Scientist: The target is the transferrin-binding protein B C-lobe/N-lobe beta barrel domain-containing protein from Polaromonas sp.

Target sequence: MNIRQSTTKSLASIAIALTTLMLTACGGGDDAATTDAATTSGTGTPTTPSTAASLYGGTYTGNVSKSVGSFFGTNTYSGPMSVTIVRDVTGNYTVSGNWNVTRSDAFNSPISSTSDILTGTVSSAGAFSATGNINVRSMSGTVDAATGKITGTYTYAGAAGDFTGDFSATK

Starting minibinder: MEDDLEHVLKLAKQGKYTRSQIKIILKPILAYLRKYGREDEEVFRFASELYDYIEKYPYKSDLSDKEINEKLAKVIEMLLN

Here is the predicted structure of the unmutated complex.
Amino acid sequence: MNIRQSTTKSLASIAIALTTLMLTACGGGDDAATTDAATTSGTGTPTTPSTAASLYGGTYTGNVSKSVGSFFGTNTYSGPMSVTIVRDVTGNYTVSGNWNVTRSDAFNSPISSTSDILTGTVSSAGAFSATGNINVRSMSGTVDAATGKITGTYTYAGAAGDFTGDFSATK
Amino acid sequence: MEDDLEHVLKLAKQGKYTRSQIKIILKPILAYLRKYGREDEEVFRFASELYDYIEKYPYKSDLSDKEINEKLAKVIEMLLN
């Protein structure tokens, strides 16, 4: 039996861009910075939740495709991902979203579709982590505030076993 | 594997496969049955005969494409019990 797994050769190239541009670029677009001067400083009041006004906040979208071996040949797992990051009232970043994956046979006929609900967090340093409620075992990566991009890796429960791959999403 | 078999059964019952695709589907079935010593079973005979028929008549024949899909469905049903 053909139990051949497609392993992505993803030595995802480590970006050698050591540019400090993000500090200089960050200063240029702060039209939302004028909002709540009324936020009192003496109480440690949490910031207002926002999808657009925070460092990592926003809705990021991407598409993922991975081909793996199955009994009748290659299956392709593909579909769109959407992730919304919100800074909550305690200052923490929460992740909610979905990943719609269609598994197709070697003739491109759909076998099944699954819509995982994604939940997770982003650290203050931009470390992204999420899980799905059906097949997405884990996702981890980095949110780059300067580019508005999440990149990382995932583990997914395929019909013939778990597999890993790379993902990216942009706002 | 059973999820893959059910998918093929569904499409075969709908007449969706070309003769070329049915040959591609039959190859791993025949290899599986050989690997596990099941060449003396009725399902192996049905799958082999269907494969040989399509090799002889890859495009058109006295059996319609619908009938050939029904024969594939029969092979899959025998595998699923």

All structures and outcomes here are computed predictions, not laboratory measurements.

The first step changes binder Asp4 to Phe, Ile25 to Val and Ile29 to Tyr. On the target, Asp4 hydrogen-bonds to Ser70, touches Phe72 and salt-bridges to Arg103, while Ile25 meets Phe72 and Phe107, and Ile29 meets Phe71 and Phe72. Would binding be weaker or stronger?

Colleague: Much weaker, by prediction, with no reliable placement on the target. Losing the acid's polar bonds may contribute, but the three effects can't be separated.

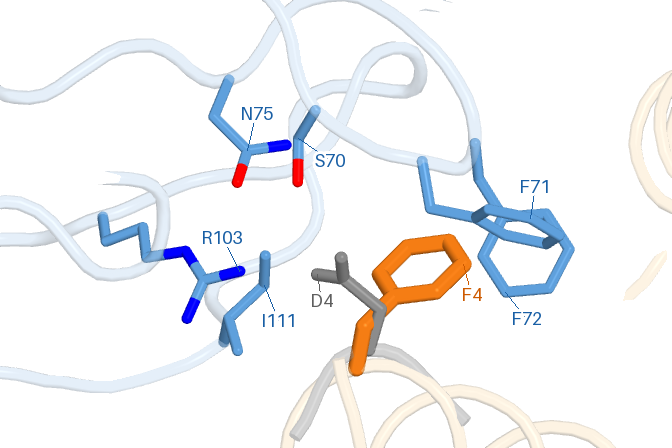
Binder Asp4 to Phe is overlaid on the earlier pose near target Ser70, Phe72 and Arg103, with the old side chain gray, the new orange and target residues blue. Throughout, dashed lines are the polar contacts of just the one model drawn; some don't hold up in repeat predictions, and the text doesn't count them.

Scientist: Binder Leu11, in helix 1, only grazes target Asp105 and Ser109. Would Leu11 to Ile raise or lower binding relative to the parent, our best design so far?

Colleague: Neither; predicted binding is about unchanged, so Leu stays. Ile skims the same residues, and binder His7 gains contact with target Ser109. Position 11 seems too peripheral for this swap to matter.

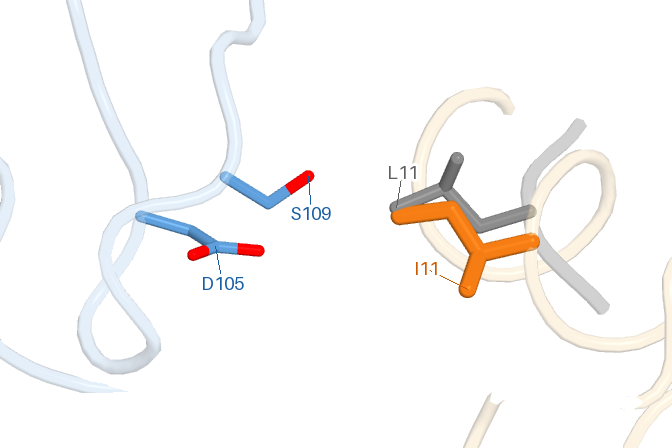
Binder Leu11 to Ile is shown beside target Asp105 and Ser109.

Scientist: Binder Asp4 contacts target Ser70, Phe72 and Arg103, and binder Val8, a helical turn along, also touches Phe72. Do Asp4 to Glu and Val8 to Thr improve binding?

Colleague: Yes, they are predicted to, and this becomes the parent. Glu4 gives up the salt bridge but keeps target Ser70 and Phe72, adding hydrogen bonds to Asn75 and the Phe71 backbone. Thr8 still touches Phe72, and binder His7 picks up target Ser109. Glutamate's longer reach may help, though neither mutation is tested alone.

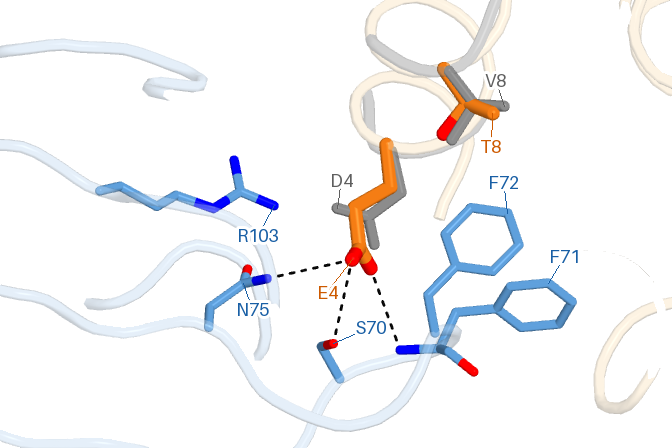
Binder Asp4 to Glu and Val8 to Thr appear in the new pose with target Ser70, Phe71, Phe72 and Asn75.

Scientist: Met1, at the binder's tip, rests against target Phe71. Would Met1 to Leu hurt the grip?

Colleague: No, modelled binding holds steady, and Met stays. Leu touches the same ring, so either greasy side chain seems adequate.

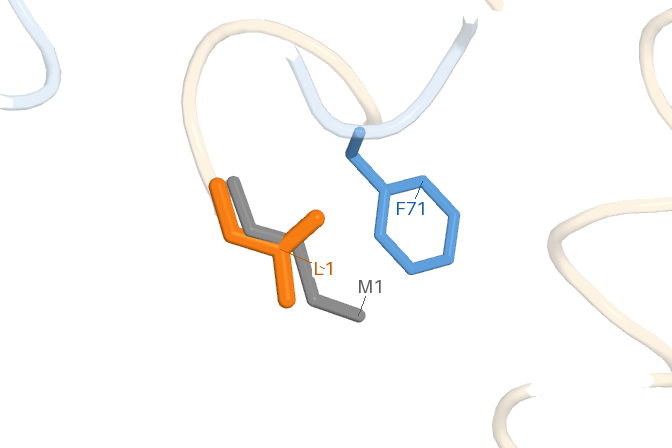
Binder Met1 to Leu is shown with target Phe71.

Scientist: Next are binder Glu4 to Leu and His7 to Phe. Glu4 bonds to target Ser70, Asn75 and the Phe71 backbone; His7 hydrogen-bonds to target Asp105 and touches Ser109 and Ile111. Weaker than the parent, or stronger?

Colleague: Far weaker, in the prediction, and no dependable bound arrangement emerges. Neither new side chain can supply those hydrogen bonds, a plausible cost at either position.

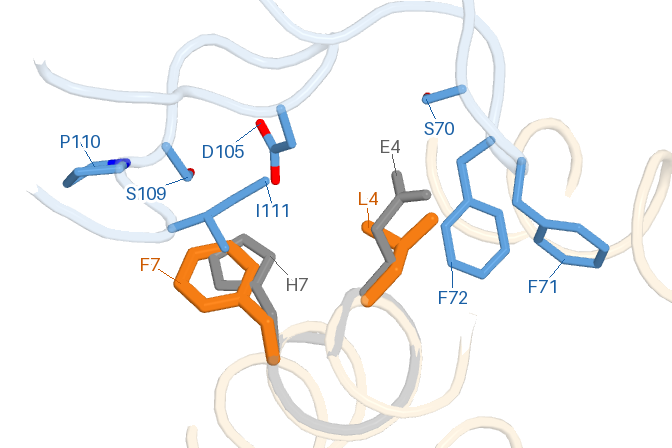
Binder Glu4 to Leu and His7 to Phe are overlaid on the parent's pose near target Ser70, Phe72 and Asp105.

Scientist: Binder Asp3 forms a salt bridge with target Arg103, and binder Gln21, in helix 2, lies against target Phe107. Would Asp3 to Glu with Gln21 to Phe raise or lower binding?

Colleague: It is expected to lower it sharply, leaving the binder's position uncertain. Glu preserves the charge, so the bulky ring at 21 is a suspect, though only by inference.

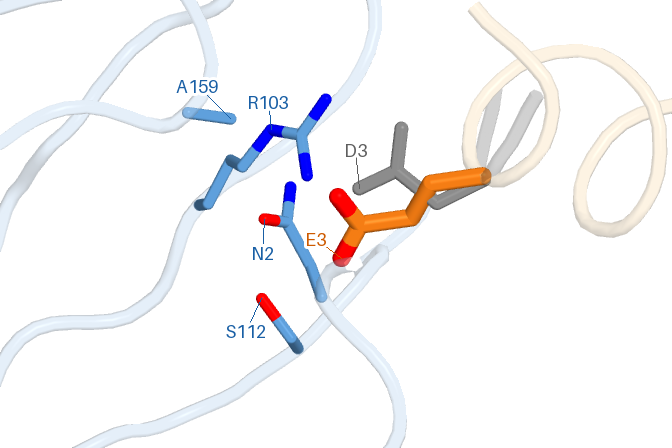
Binder Asp3 to Glu is overlaid on the parent's pose near target Arg103 and Ser112.

Scientist: In binder helix 2, Ile25 touches target Phe72 and Phe107, and Ile29 touches target Phe71 and Phe72. Do Ile25 to Tyr and Ile29 to Trp improve binding?

Colleague: No, predicted binding is much worse. Tyr25 keeps Phe107 and hydrogen-bonds to target Asp105 but leaves Phe72, while Trp29 keeps only Phe72. The binder shifts: its Pro28 loses Phe72, and its Glu4 trades the Phe71 backbone bond for a salt bridge to target Arg103. The large rings may not fit against the target's own.

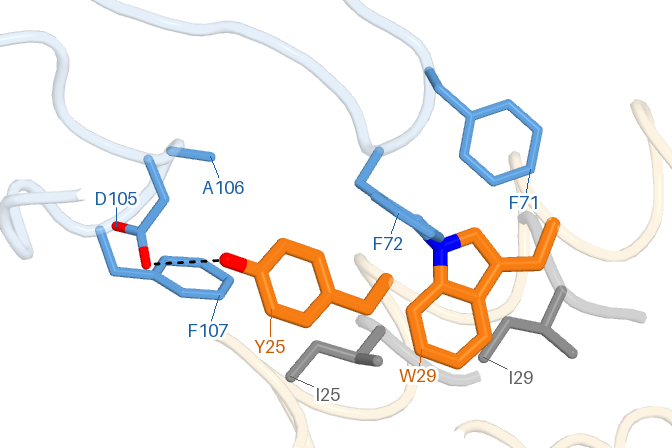
Binder Ile25 to Tyr and Ile29 to Trp are shown with target Phe71, Phe72, Asp105 and Phe107.

Scientist: Binder Asp3 pairs with target Arg103, and binder Ile29 sits on target Phe71 and Phe72. Would Asp3 to Asn with Ile29 to Asn hurt the grip?

Colleague: Yes, severely, according to the prediction, which finds no convincing complex. Removing a charge and placing an amide against aromatic rings could each be costly.

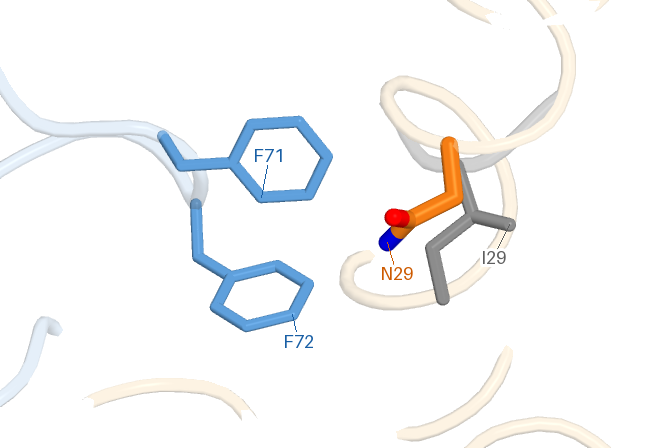
Binder Ile29 to Asn is overlaid on the parent's pose beside target Phe71 and Phe72.

Scientist: Now take binder Glu4 to Arg, Gln21 to Met and Ile29 to Val. On the target, Glu4 bonds around Ser70 and Asn75, Gln21 touches Phe107, and Ile29 touches Phe71 and Phe72. Weaker or stronger?

Colleague: Far weaker is the prediction, with no trustworthy contacts to inspect. Arg4 would bring positive charge near target Arg103, though the other mutations may share the blame.

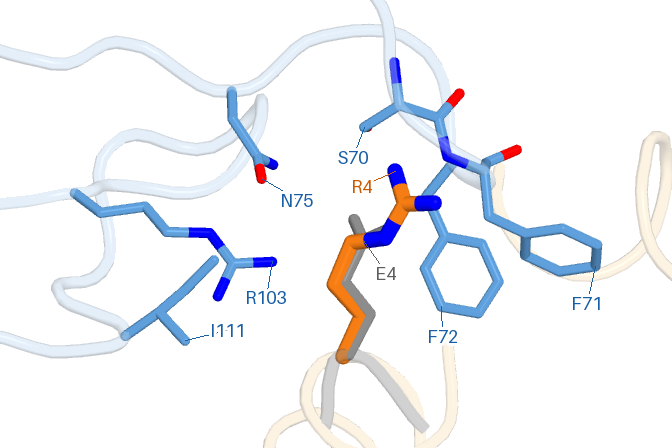
Binder Glu4 to Arg is overlaid on the parent's pose near target Ser70, Asn75 and Arg103.

Scientist: Besides its hydrogen bonds, binder Glu4 leans on target Phe72. Binder Glu6 has no lasting contact, and Ile25 spans target Phe72 and Phe107. Would Glu4 to Gln, Glu6 to Met and Ile25 to Met raise or lower binding?

Colleague: Lower it, as modelled. The binder moves, and Gln4 keeps target Ser70 and Asn75 but loses the Phe71 backbone bond and the Phe72 contact. Met6 finds no steady partner, and Met25 touches both rings as before. The losses at position 4 may explain the drop, but they aren't isolated.

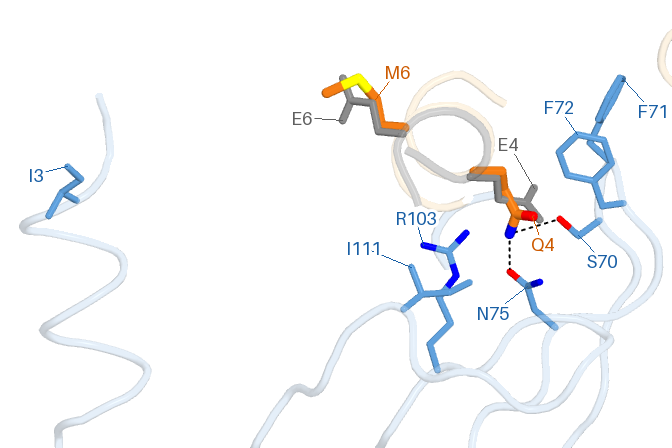
Binder Glu4 to Gln and Glu6 to Met are shown with target Ser70, Phe71, Phe72 and Asn75.

Scientist: Binder Met1 touches target Phe71, whose backbone bonds to binder Glu4. Do Met1 to Ile and Glu4 to Thr improve binding?

Colleague: No, computed binding is far worse, and the binder has no clear seat. Threonine is short and uncharged, so it probably can't reproduce glutamate's bonds.

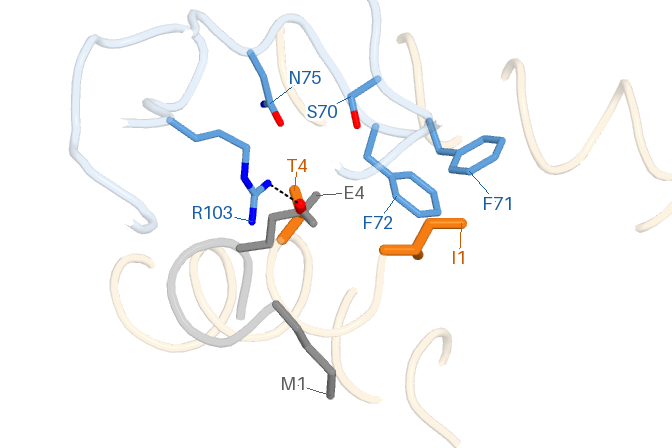
Binder Glu4 to Thr and Met1 to Ile are shown with target Ser70, Phe71 and Asn75.

Scientist: Starting from those same contacts around target Phe71, would binder Met1 to Arg with Glu4 to Met hurt the grip?

Colleague: Yes, a large loss is predicted, again without a credible placement. Methionine has length but no carboxylate, which suggests reach alone is insufficient, although Arg1 may also matter.

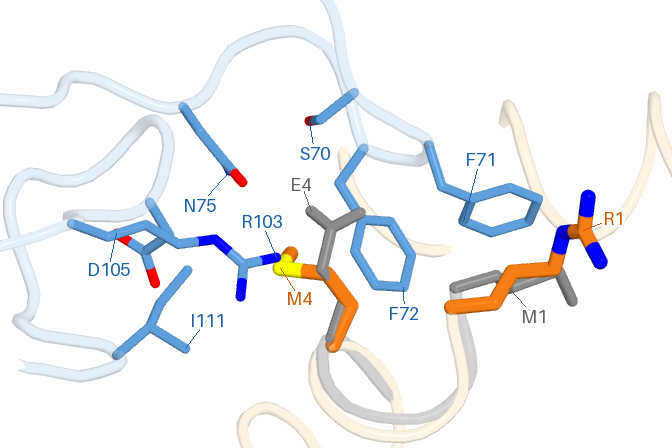
Binder Glu4 to Met and Met1 to Arg are overlaid on the parent's pose near target Ser70, Phe71 and Arg103.

Scientist: Binder Leu5, in helix 1, touches target Phe72. Would the Leu5 to Phe variant bind weaker or stronger?

Colleague: Stronger, by prediction, so Phe5 joins Glu4 and Thr8 in the parent. It reaches both target Phe71 and Phe72. The binder resettles, with Glu4 exchanging its Phe71 backbone bond for a salt bridge to target Arg103. This lone mutation earns the credit, probably through broader packing among the aromatic rings.

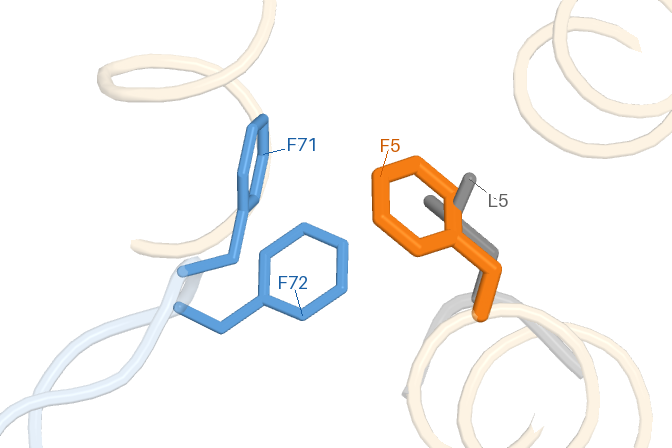
Binder Leu5 to Phe is shown with target Phe71 and Phe72.

Scientist: Binder Tyr32, in helix 2, lies against target Phe71. Would Tyr32 to Asn raise or lower binding?

Colleague: Neither; it is expected to stay about level, and the parent stands. In an altered pose, Asn32 touches target Phe71 and Ile14, while binder Glu4 loses its salt bridge. The tyrosine ring appears dispensable.

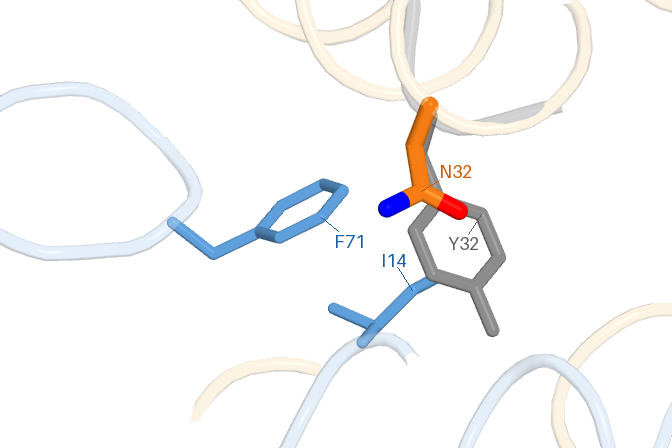
Binder Tyr32 to Asn appears in the new pose with target Ile14 and Phe71.

Scientist: On the target, binder Asp3 pairs with Arg103, binder Ile29 touches Phe71 and Phe72, and binder Tyr32 touches Phe71. Do Asp3 to Glu, Ile29 to Thr and Tyr32 to Asn improve binding?

Colleague: Yes, in the prediction, and all three carry forward. Glu3 keeps the salt bridge and adds a hydrogen bond to target Ser112. Thr29 touches only Phe71, while Asn32 touches it and bonds to its backbone. As the binder shifts, its Pro28 swaps target Phe71 for Gly73, and its Leu79, in helix 4, reaches Phe71 and Phe72. Asn32 alone is neutral, so the gain presumably needs one or both of its companions.

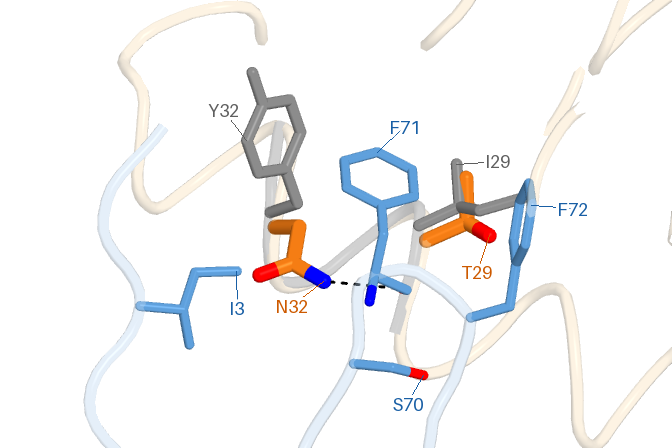
Binder Tyr32 to Asn and Ile29 to Thr appear in the new pose with target Ser70, Phe71 and Phe72.

Scientist: Binder Pro28, in helix 2, now rests on target Phe72 and Gly73. Would Pro28 to Glu hurt the grip?

Colleague: No, predicted binding holds steady, and Pro stays. Glu28 touches the same pair, and binder Glu4 gains a bond to the target's Phe72 backbone. The contacts don't explain why that bond brings no benefit.

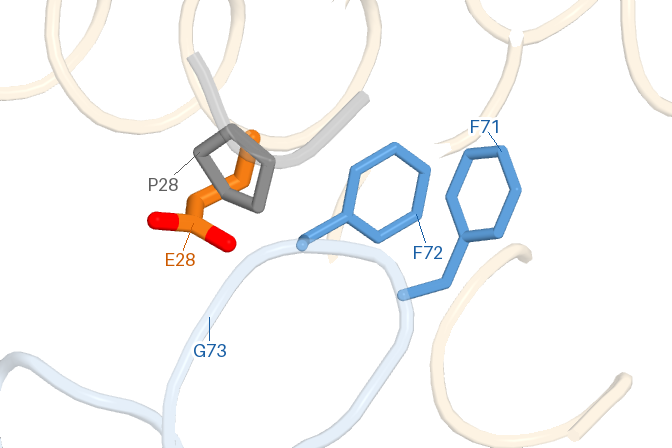
Binder Pro28 to Glu is shown with target Phe71, Phe72 and Gly73.

Scientist: Which design comes out best overall?

Colleague: The one carrying Asp3 to Glu, Asp4 to Glu, Leu5 to Phe, Val8 to Thr, Ile29 to Thr and Tyr32 to Asn. It is predicted to bind far better than the start, with a confidently modelled interface.

Final sequence: MEEEFEHTLKLAKQGKYTRSQIKIILKPTLANLRKYGREDEEVFRFASELYDYIEKYPYKSDLSDKEINEKLAKVIEMLLN

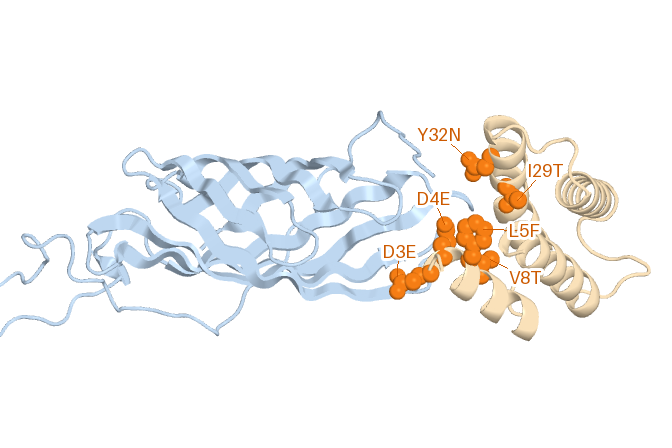
The whole final complex shows the target in pale blue and the binder in pale orange, with side chains that differ from the start as orange spheres.

Scientist: So what does this target want from a binder?

Colleague: The predictions favor snug packing around its Phe71, Phe72 and Phe107. Binder Phe5, Thr8, Ile25, Pro28, Thr29, Asn32, Ile76 and Leu79 surround the first two, while binder Tyr17, Gln21, Ile24 and Ile25 cover the third. An aromatic ring at 5 has the cleanest support.

They also favor polar partners alongside: binder Glu3 for target Arg103 and Ser112, binder Glu4 for target Ser70, Asn75 and the Phe71 backbone, and binder His7 for target Asp105. Binder Glu2 pairs with Arg103 too.

They disfavor losing the acid at binder position 4, and putting large hydrophobic rings at 7, 21, 25 or 29, though all that evidence comes from combined mutations. Position 29 follows no simple size rule: Thr appears in a predicted gain, but Val and Asn in losses, with different companions and an earlier parent.